# Reshaping an antibody Fv against a heavy metal-binding domain

The target is a heavy metal-binding domain-containing protein from Carnobacteriaceae.

Target sequence: MMLLTTTEHVVGYTIQKYCDVVFGEMMGFVEGLVDVAMDETELSDIREAAYLEMCMKASDLDANGIIGIRVHYQLLACGKVFVSCCGTAVKIEKA

Starting Fv, with VH and VL each numbered sequentially: VH: EVQLQQSGAELVKPGASVKLSCKASGYTFDWYMMHWVKQRPGRGLEWIGRISPMFGRTKYNLKFKSKATLTVDKPSSTAYMQLSSLTSEDSAVYYCARSPPGYRYIPPYWGQGTTLTVSS VL: QAVVTQESALTTSPGETVTLTCRSSTGADNSGYYFNWVQEKPRHLFTGLIGGKSSRFPGVPARFSGSLIGNKAALTITGAQTEDEAIYFCALIRRFTIVFGGGTKLTVL

Modelled complex:
Amino acid sequence: MMLLTTTEHVVGYTIQKYCDVVFGEMMGFVEGLVDVAMDETELSDIREAAYLEMCMKASDLDANGIIGIRVHYQLLACGKVFVSCCGTAVKIEKA
Amino acid sequence: EVQLQQSGAELVKPGASVKLSCKASGYTFDWYMMHWVKQRPGRGLEWIGRISPMFGRTKYNLKFKSKATLTVDKPSSTAYMQLSSLTSEDSAVYYCARSPPGYRYIPPYWGQGTTLTVSS
Amino acid sequence: QAVVTQESALTTSPGETVTLTCRSSTGADNSGYYFNWVQEKPRHLFTGLIGGKSSRFPGVPARFSGSLIGNKAALTITGAQTEDEAIYFCALIRRFTIVFGGGTKLTVL
């Protein structure tokens, strides 16, 4: 199971290895127009897909955690939304 | 290897509900989307919906929004679809299928199908 | 809701190149949509062939390729083989929803 946090450590765990920085990115299309009319469900779907991509990349590095997670949203032309997630893939052990 | 083992054939009466299961193995259940698809003879395929096991979030084809309910049990790596208020139109083969995350991928791996027959 | 249209049937011969087409009623609604391909072999054996923009899934033979030609998606089998006889479904994927075409029955004689 992958432990995920925006913090730089996980209480009760020690970091055994810093594997690499990992990214998950997803481009989506949101009907409506501007942020006020944006369907929150669609945006959440795009973010979750980016997030899971990041998890898969961390798993390929034999990581069991991702720390320091950051999420960035970028509005693009014609209703497109770009979502990027990044974090540091780590190997952690219970202290 | 990825395997999706679906529950056995069901014979049910109109008006009843049924819960179909799909047990996944050979991969990390939480990281992939689980889809459900309906196939009637000569009618092709209809996408029912999908669930993200990690977040429990669902997306449904509007046609099936009031018919199907998708759930998961993460400890057993099992996805479920409940079909309610069954009619003869619900008689079909139902598949579970796993895809990578995101909305740009058809599922590459499919279960063997579960035949549902709704008959009085 | 979008309608996805495919040829109902095509016939080819071993070694020939055959192209299956797929069109959406919503047209080329630019980025944010993806045409994917699924193969159904006898006894309900379904396998995804093409995902994403036009990427083969792992294990899919190189003779299968996907492309977008104007507002149509295409699945090309370069050097068709007898085991390629199957039903091929096109799928339009957008906003986590999927709409299937009616499927194309490919016969290899």
């Amino acid at each position: 199971m992958m432990l995920l946090t925006t913090t730089e450590h996980v209480v009760g765990y020690t970091i055994q290895k810093y594997c690499d920085v990992v990214f998950g990115e997803m481009m989506g299309f949101v009907e409506g127009l501007v942020d006020v009319a944006m369907d929150e469900t669609e945006l959440s779907d795009i973010r979750e897909a980016a997030y899971l991509e990041m998890c898969m990349k961390a798993s390929d590095l034999d990581a069991n955690g991702i720390i320091g997670i950051r999420v960035h949203y970028q509005l693009l032309a014609c209703g497109k939304v770009f979502v990027s997630c990044c974090g540091t893939a780590v190997k952690i052990e219970k202290a | 290897e990825v395997q999706l083992q679906q529950s056995g054939a069901e014979l049910v009466k109109p008006g009843a509900s049924v819960k179909l299961s799909c047990k996944a193995s050979g991969y990390t259940f939480d990281w992939y989307m689980m889809h459900w698809v309906k196939q009637r003879p000569g009618r092709g395929l209809e996408w029912i919906g999908r669930i993200s096991p990690m977040f429990g979030r669902t997306k449904y084809n509007l046609k099936f929004k009031s018919k199907a309910t998708l759930t998961v049990d993460k400890p057993s790596s099992t996805a479920y679809m409940q079909l309610s208020s069954l009619t003869s139109e619900d008689s079909a083969v139902y598949y579970c299928a796993r895809s990578p995350p995101g909305y740009r991928y058809i599922p590459p791996y499919w279960g063997q199908g579960t035949t549902l027959t709704v008959s009085s | 809701q979008a309608v996805v249209t495919q040829e109902s049937a095509l016939t080819t011969s071993p070694g020939e190149t055959v192209t299956l087409t797929c069109r959406s009623s919503t047209g080329a609604d630019n980025s944010g949509y993806y045409f994917n391909w699924v193969q159904e072999k006898p006894r309900h054996l379904f396998t995804g062939l093409i995902g994403g923009k036009s990427s083969r899934f792992p294990g899919v033979p190189a003779r299968f390729s996907g492309s977008l030609i104007g507002n149509k998606a295409a699945l090309t089998i370069t050097g068709a083989q007898t085991e390629d006889e199957a039903i091929y479904f096109c799928a339009l994927i957008r906003r986590f929803t999927i709409v299937f075409g009616g499927g194309t029955k490919l016969t290899v004689l």

All structures and binding changes here are computed predictions, not measurements.

## The VH loops and the target's helical face

VH Phe55, in CDR-H2, rests against the target's Glu48, Tyr51 and Leu52. What does VH F55Q do to complex formation?

Complex formation is predicted to be disfavoured, and the baseline, the best design so far, stays. The variant has no reliable pose to inspect, but glutamine probably cannot replace a ring on this partly hydrophobic stretch of helix.

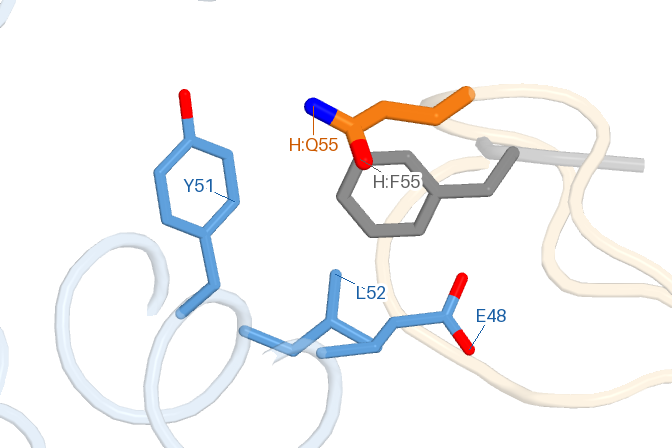
VH F55Q beside the target's Glu48, Tyr51 and Leu52, with the old side chain gray, the new one orange and target residues blue. Dashes in these pictures mark polar contacts in a single prediction; a bond that most other predictions lack is treated as absent in the text.

VH Arg57 forms salt bridges with the target's Asp45 and Glu48 and hydrogen-bonds to its Thr41 backbone, while VH Gly102 grazes its Met26 and Ala49. Might VH R57K + VH G102R make a weaker binder?

Not weaker, just about equivalent in the prediction, so neither swap is kept. VH Lys57 retains the salt bridges and hydrogen-bonds to the target's Ser44, suggesting that either positive side chain serves. VH Arg102 only brushes the target's Met26.

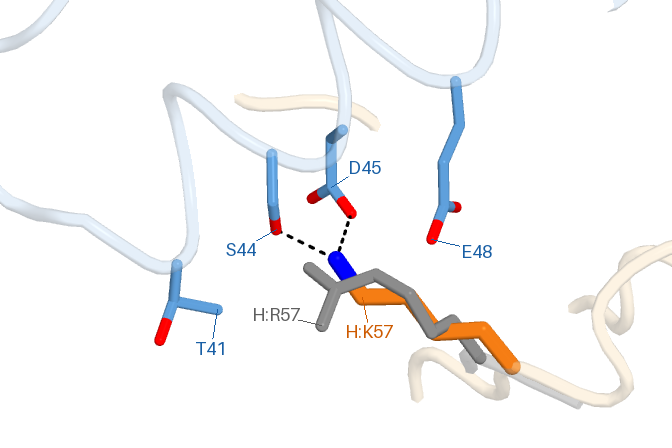
VH R57K with the target's Thr41, Ser44, Asp45 and Glu48.

VH Met33, in CDR-H1, scarcely reaches the target's Leu52. Does binding get worse or better with VH M33Y?

Better, the model predicts, and this variant becomes the baseline. VH Tyr33 sits firmly against that leucine, its broad ring probably covering hydrophobic surface that methionine leaves open.

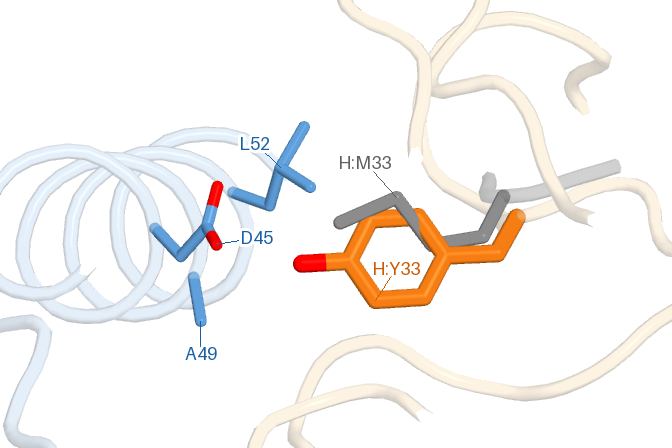
VH M33Y with the target's Asp45, Ala49 and Leu52.

With VH Tyr33 now leaning on the target's Leu52, does VH Y33D damage binding?

It does: predicted binding suffers badly, and tyrosine stays. No dependable pose emerges. Aspartate likely gives up the hydrophobic contact while bringing negative charge to an already acidic helix.

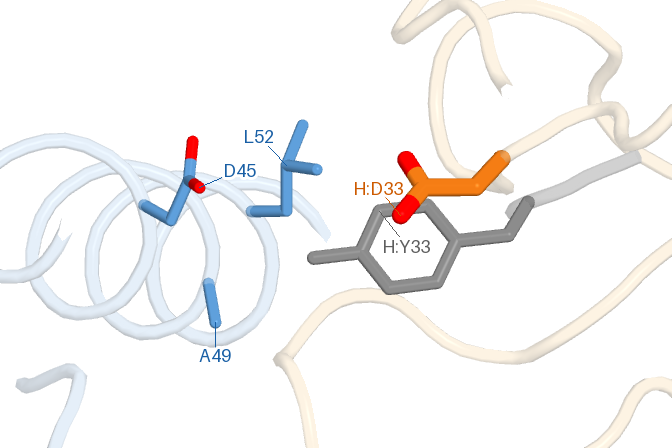
VH Y33D with the target's Asp45, Ala49 and Leu52.

VH Met54 touches the target's Leu4, Leu52 and Cys55. Does VH M54Q make the binder stick better?

Yes, it improves predicted binding and is carried forward. VH Gln54 still touches the target's Leu52 and hydrogen-bonds to its Met2 backbone. Nearby, VH Phe55 picks up the target's Leu4, while VH Tyr33 and VH Arg50 gain polar links to its Glu48. An amide seems to suit this edge, where backbone is available as a partner.

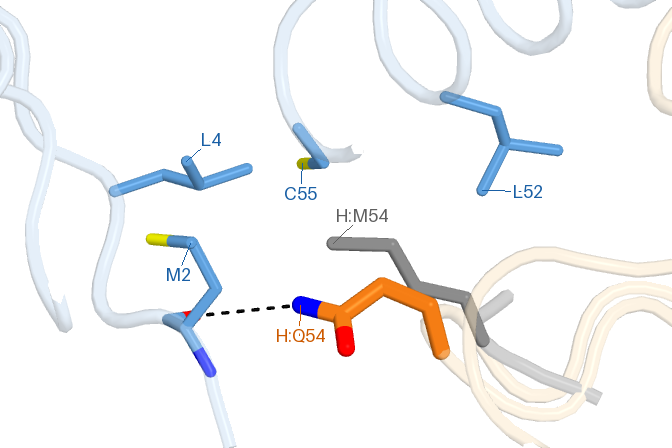
VH M54Q with the target's Met2, Leu4, Leu52 and Cys55.

VH Trp31 covers the target's Met2, Cys55, Met56 and Ser59, whereas VL Asn30 has no lasting contact. How does VH W31F + VL N30S affect complex formation?

Complex formation is predicted to be favoured, and both swaps enter the baseline. VH Phe31 covers the same residues, and VL Ser30 stays clear of the target. The smaller ring may fit this sulfur-rich patch more comfortably, but the contacts do not explain the gain, and neither swap can take sole credit.

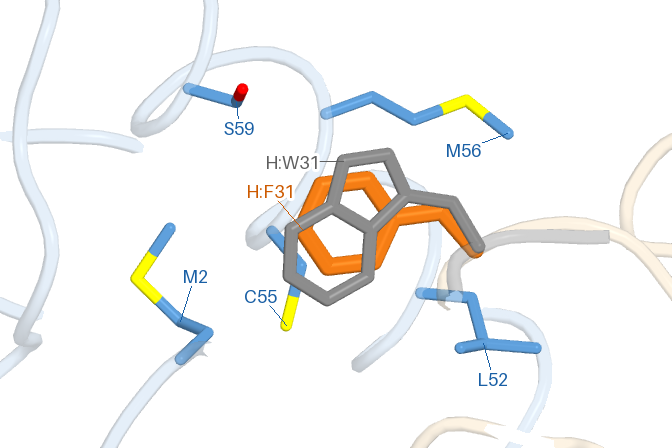
VH W31F with the target's Met2, Leu52, Cys55, Met56 and Ser59.

## VL and CDR-H3 around the target's strand

VL Arg95, in CDR-L3, forms salt bridges with the target's Glu31 and Glu42, while VL Tyr33 makes no regular contact. Would VL Y33Q + VL R95G weaken the binder?

Predicted binding is about equivalent, so the baseline stands. Neither new residue engages the target, and VH Tyr103 lets go of the target's Met27. The lost salt bridges may be worth little because water competes for exposed charges.

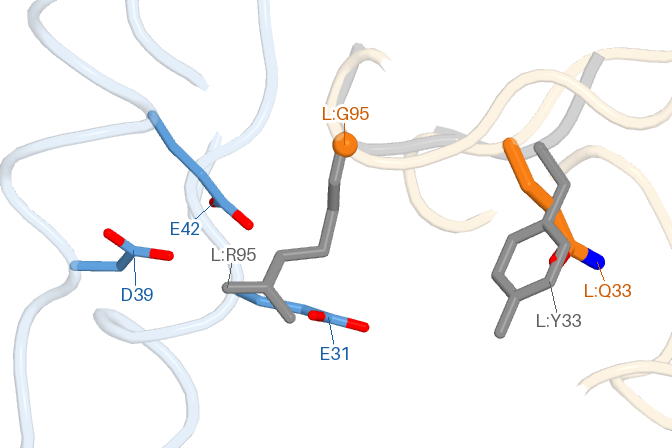
VL R95G + VL Y33Q with the target's Glu31, Asp39 and Glu42.

The neighbouring VL Arg94 also pairs with the target's Glu31. Is binding worse or better with VL R94K?

Most likely neither, by the prediction, and arginine stays in the baseline. VL Lys94 only skims the glutamate, again suggesting that ion pairs on this target loop add little.

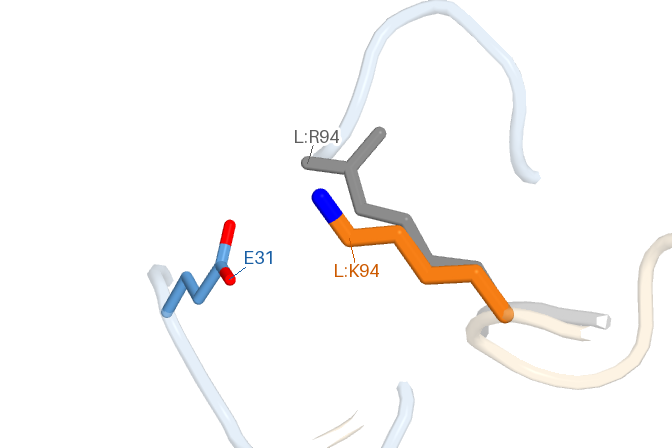
VL R94K with the target's Glu31.

VH Tyr103, in CDR-H3, lies along the target's Met27 and Gly28 and hydrogen-bonds to the Met27 backbone. VL Gly32 just brushes the target's Phe29. Does VH Y103T + VL G32K harm binding?

It doesn't: predicted binding is stable, and the baseline is unchanged. VH Thr103 keeps the hydrogen bond but loses the packing, while VL Lys32 settles against the target's Phe29. A loss and a gain may cancel, or both may be minor.

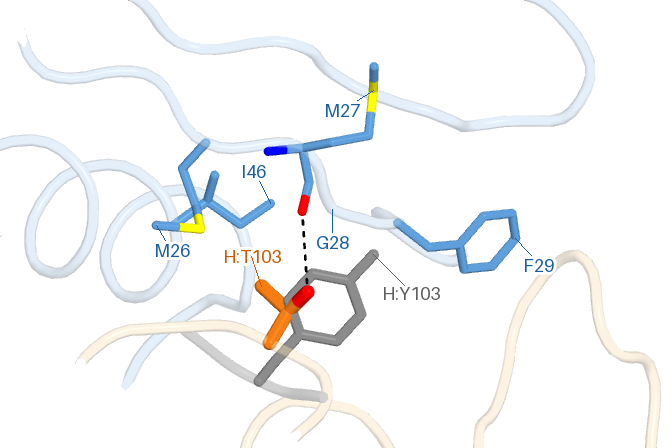
VH Y103T with the target's Met26, Met27, Gly28, Phe29 and Ile46.

## The VH loops around the target's Leu52 and Met56

VH Tyr32 leans on the target's Met56. Does VH Y32R give a tighter grip?

No, predicted binding stays roughly where it is, and tyrosine remains. VH Arg32 touches the same methionine, so its long aliphatic stem apparently stands in for the ring.

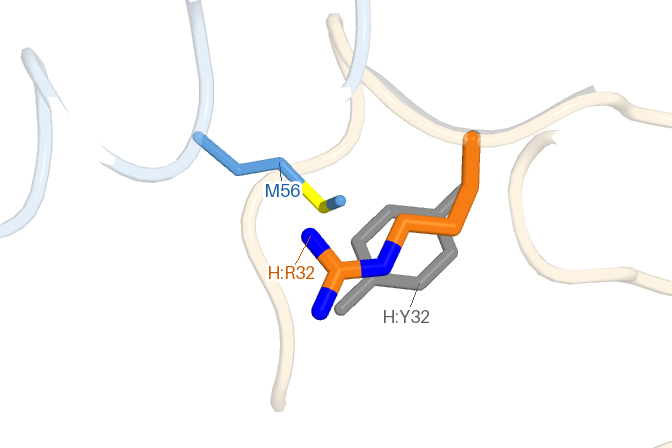
VH Y32R with the target's Met56.

VH Ser52 lightly touches the target's Glu48 and Leu52, VH Gly102 grazes its Met26 and Ala49, and VL Arg94 pairs with its Glu31. What happens to complex formation with VH S52T + VH G102K + VL R94K?

It is predicted to be favoured, and all these swaps join the baseline. VH Thr52 hydrogen-bonds to the target's Glu48 and fits against both that residue and its Leu52, while VH Tyr33 and VH Arg50 lose their polar links to the glutamate. VH Lys102 only skims the target's Met26, VL Lys94 disengages, and VH Tyr103 moves its backbone hydrogen bond to the target's Phe29.

Threonine's added methyl is a plausible contributor, and VL R94K is neutral alone, but the VH swaps are never tested separately.

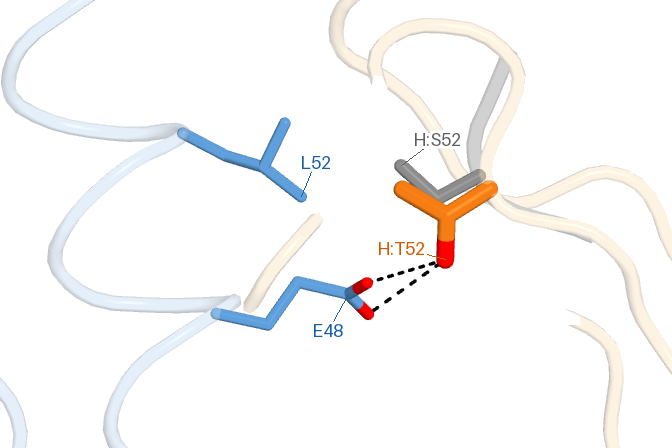
VH S52T with the target's Glu48 and Leu52.

In this baseline, VH Tyr33 still rests on the target's Leu52. Might VH Y33S make a weaker binder?

Yes, a weaker binder is predicted, and the swap is dropped. VH Ser33 falls short of the target, and CDR-H3 loses contacts with the target's Ala49 and Gly28. With methionine, aspartate and serine all trailing tyrosine, this position seems to need a ring's bulk.

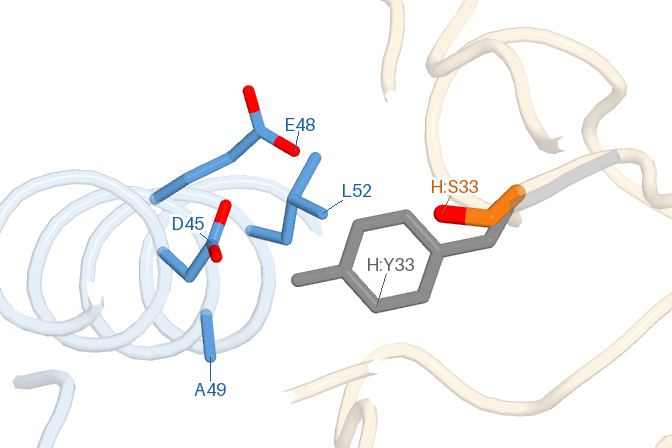
VH Y33S with the target's Asp45, Glu48, Ala49 and Leu52.

VH Phe31 now spans the target's Met2, Leu52, Cys55, Met56 and Ser59. VH Phe55 meets its Leu4, Glu48, Tyr51 and Leu52, and VL Ser31 its Phe29. Does binding get worse or better with VH F31E + VH F55Y + VL S31T?

Much worse, the model predicts, so the baseline holds. VH Glu31 keeps only the target's Met56 and Ser59, hydrogen-bonding to the latter. VH Tyr55 loses the target's Leu52, and VL Thr31 loosens from its Phe29. Placing charge on a hydrophobic patch is a likely cost, though the other swaps may share the blame.

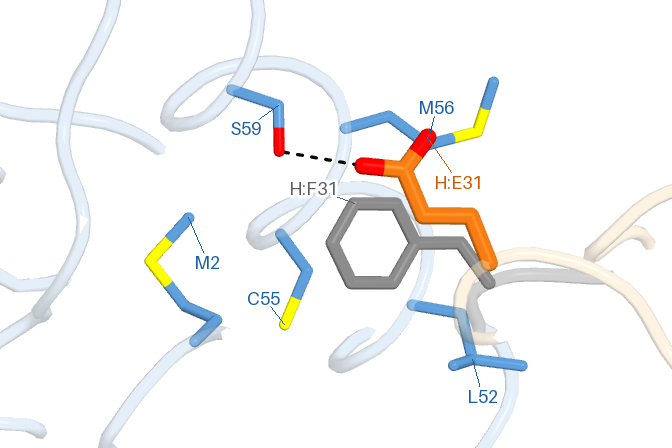
VH F31E with the target's Met2, Leu52, Cys55, Met56 and Ser59.

VH Asp30 brushes the target's Met1 and Leu52, while VH Thr52 nestles against its Glu48 and Leu52. Does VH D30V + VH T52K damage binding?

It does: predicted binding falls steeply, and the variant is set aside. The model finds no trustworthy pose. Lysine may be too long for threonine's snug site despite the nearby glutamate, but valine's part cannot be separated out.

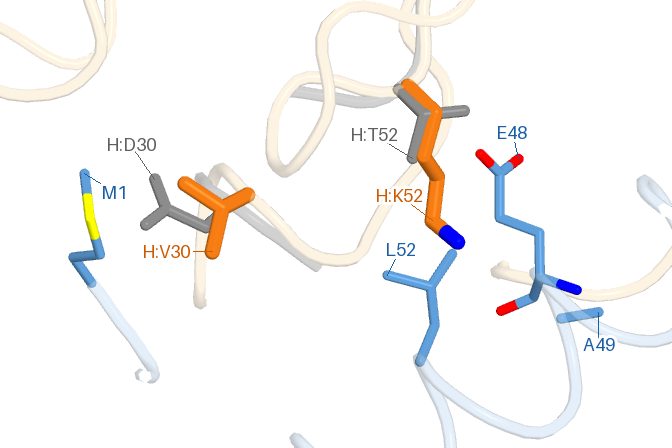
VH T52K + VH D30V laid onto the baseline's pose, with the target's Met1, Glu48, Ala49 and Leu52.

VH Phe31 covers the patch around the target's Met56, and VH Tyr103 lies on its Gly28 and Phe29, hydrogen-bonding to the Phe29 backbone. Does VH F31D + VH Y103F help the binder stick?

No, it makes predicted binding far worse, and neither swap is kept. VH Asp31 hydrogen-bonds to the target's Ser59 but abandons its Met2 and Leu52. VH Phe103 loses the hydrogen bond and moves to the target's Met26, Met27, Asp45, Ile46 and Ala49. An acid at VH position 31 again accompanies a large loss, which casts suspicion on it without isolating it.

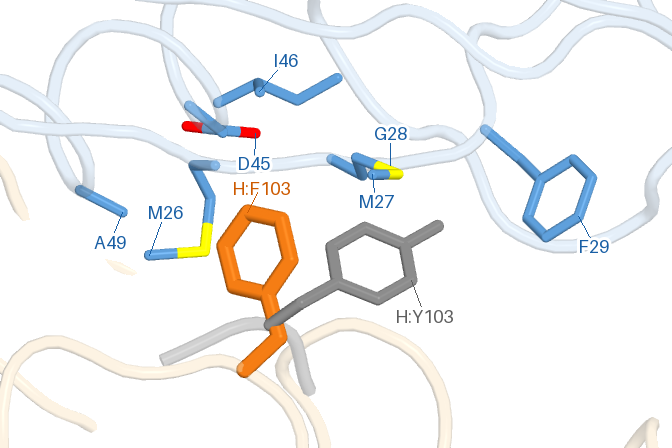
VH Y103F with the target's Met26, Met27, Gly28, Phe29, Asp45, Ile46 and Ala49.

## The VL edge near the target's Phe29 and Glu31

VL Arg95 now simply rests against the target's Glu31. What does VL R95G alone do to complex formation?

It is predicted to leave complex formation essentially unaffected, so arginine stays. Glycine makes no contact and the pose shifts, bringing VH Arg104 onto the target's Phe29 and VL Phe96 onto its Ile46 and Ala49. These contacts may make up for any loss.

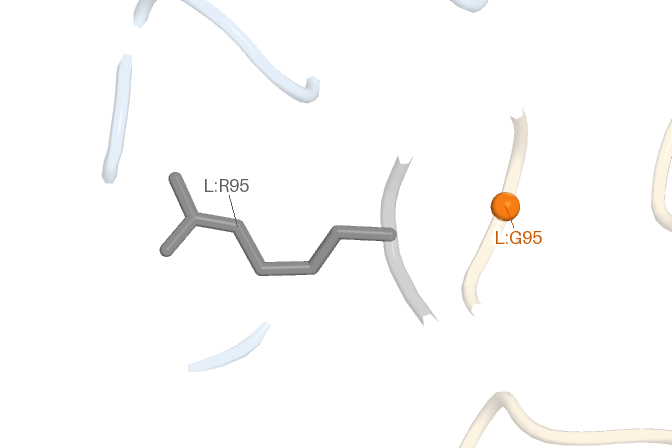
VL R95G with the old binder laid onto the new pose, and no target residue close enough to draw.

VH Gly56 and VH Pro100 have no consistent contact, while VL Ser31 touches the target's Phe29. Would VH G56D + VH P100T + VL S31E weaken the binder?

Not weaker, just comparable in the prediction, and the baseline stays. VH Asp56 remains clear of the target, VH Thr100 grazes its Met56, and VL Glu31 keeps the contact with its Phe29. These acids are probably tolerated because they can stay in water at the rim.

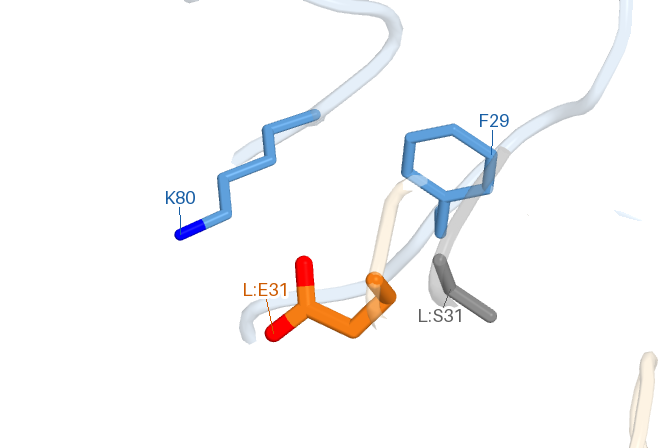
VL S31E with the target's Phe29 and Lys80.

VL Tyr34, in CDR-L1, only skims the target's Phe29. Is binding worse or better with VL Y34T?

Most likely neither, according to the model, and tyrosine is retained. VL Thr34 loses that contact, which is presumably too light to matter. Elsewhere, VL Phe96 gains the target's Ile46 and VH Pro101 loses its Ala49.

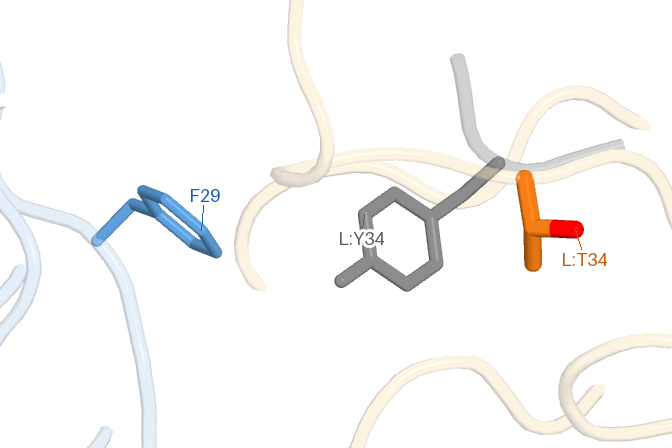
VL Y34T with the target's Phe29.

## The whole interface

The best design combines VH W31F + VH M33Y + VH S52T + VH M54Q + VH G102K + VL N30S + VL R94K. It has a confidently modelled interface and is predicted to bind far better than the starting Fv.

Final sequence: VH: EVQLQQSGAELVKPGASVKLSCKASGYTFDFYYMHWVKQRPGRGLEWIGRITPQFGRTKYNLKFKSKATLTVDKPSSTAYMQLSSLTSEDSAVYYCARSPPKYRYIPPYWGQGTTLTVSS VL: QAVVTQESALTTSPGETVTLTCRSSTGADSSGYYFNWVQEKPRHLFTGLIGGKSSRFPGVPARFSGSLIGNKAALTITGAQTEDEAIYFCALIKRFTIVFGGGTKLTVL

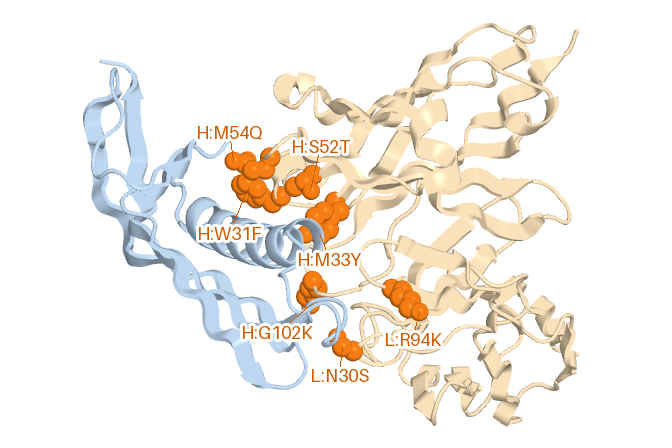
The final complex, with the target pale blue, the binder pale orange and side chains that differ from the start as orange spheres.

The predictions favour a binder that covers the target's helix around Leu52 and Met56 with rings: phenylalanine at VH 31 and VH 55, and tyrosine at VH 33, with VH Pro101 alongside. Next to these, they favour a compact threonine at VH 52 to meet the target's Glu48, and glutamine at VH 54 to reach its Met2 backbone.

VH Arg50, Arg57 and Lys59 complement the helix's acidic Asp45 and Glu48, and lysine also appears acceptable at VH 57. Contacts with the target's Phe29 and Glu31 look more negotiable, as does the ring at VH 32.

The predictions argue against serine or aspartate at VH 33 and glutamine at VH 55. Less certainly, since these swaps come in combinations, they warn against acids at VH 31 and a long side chain at VH 52.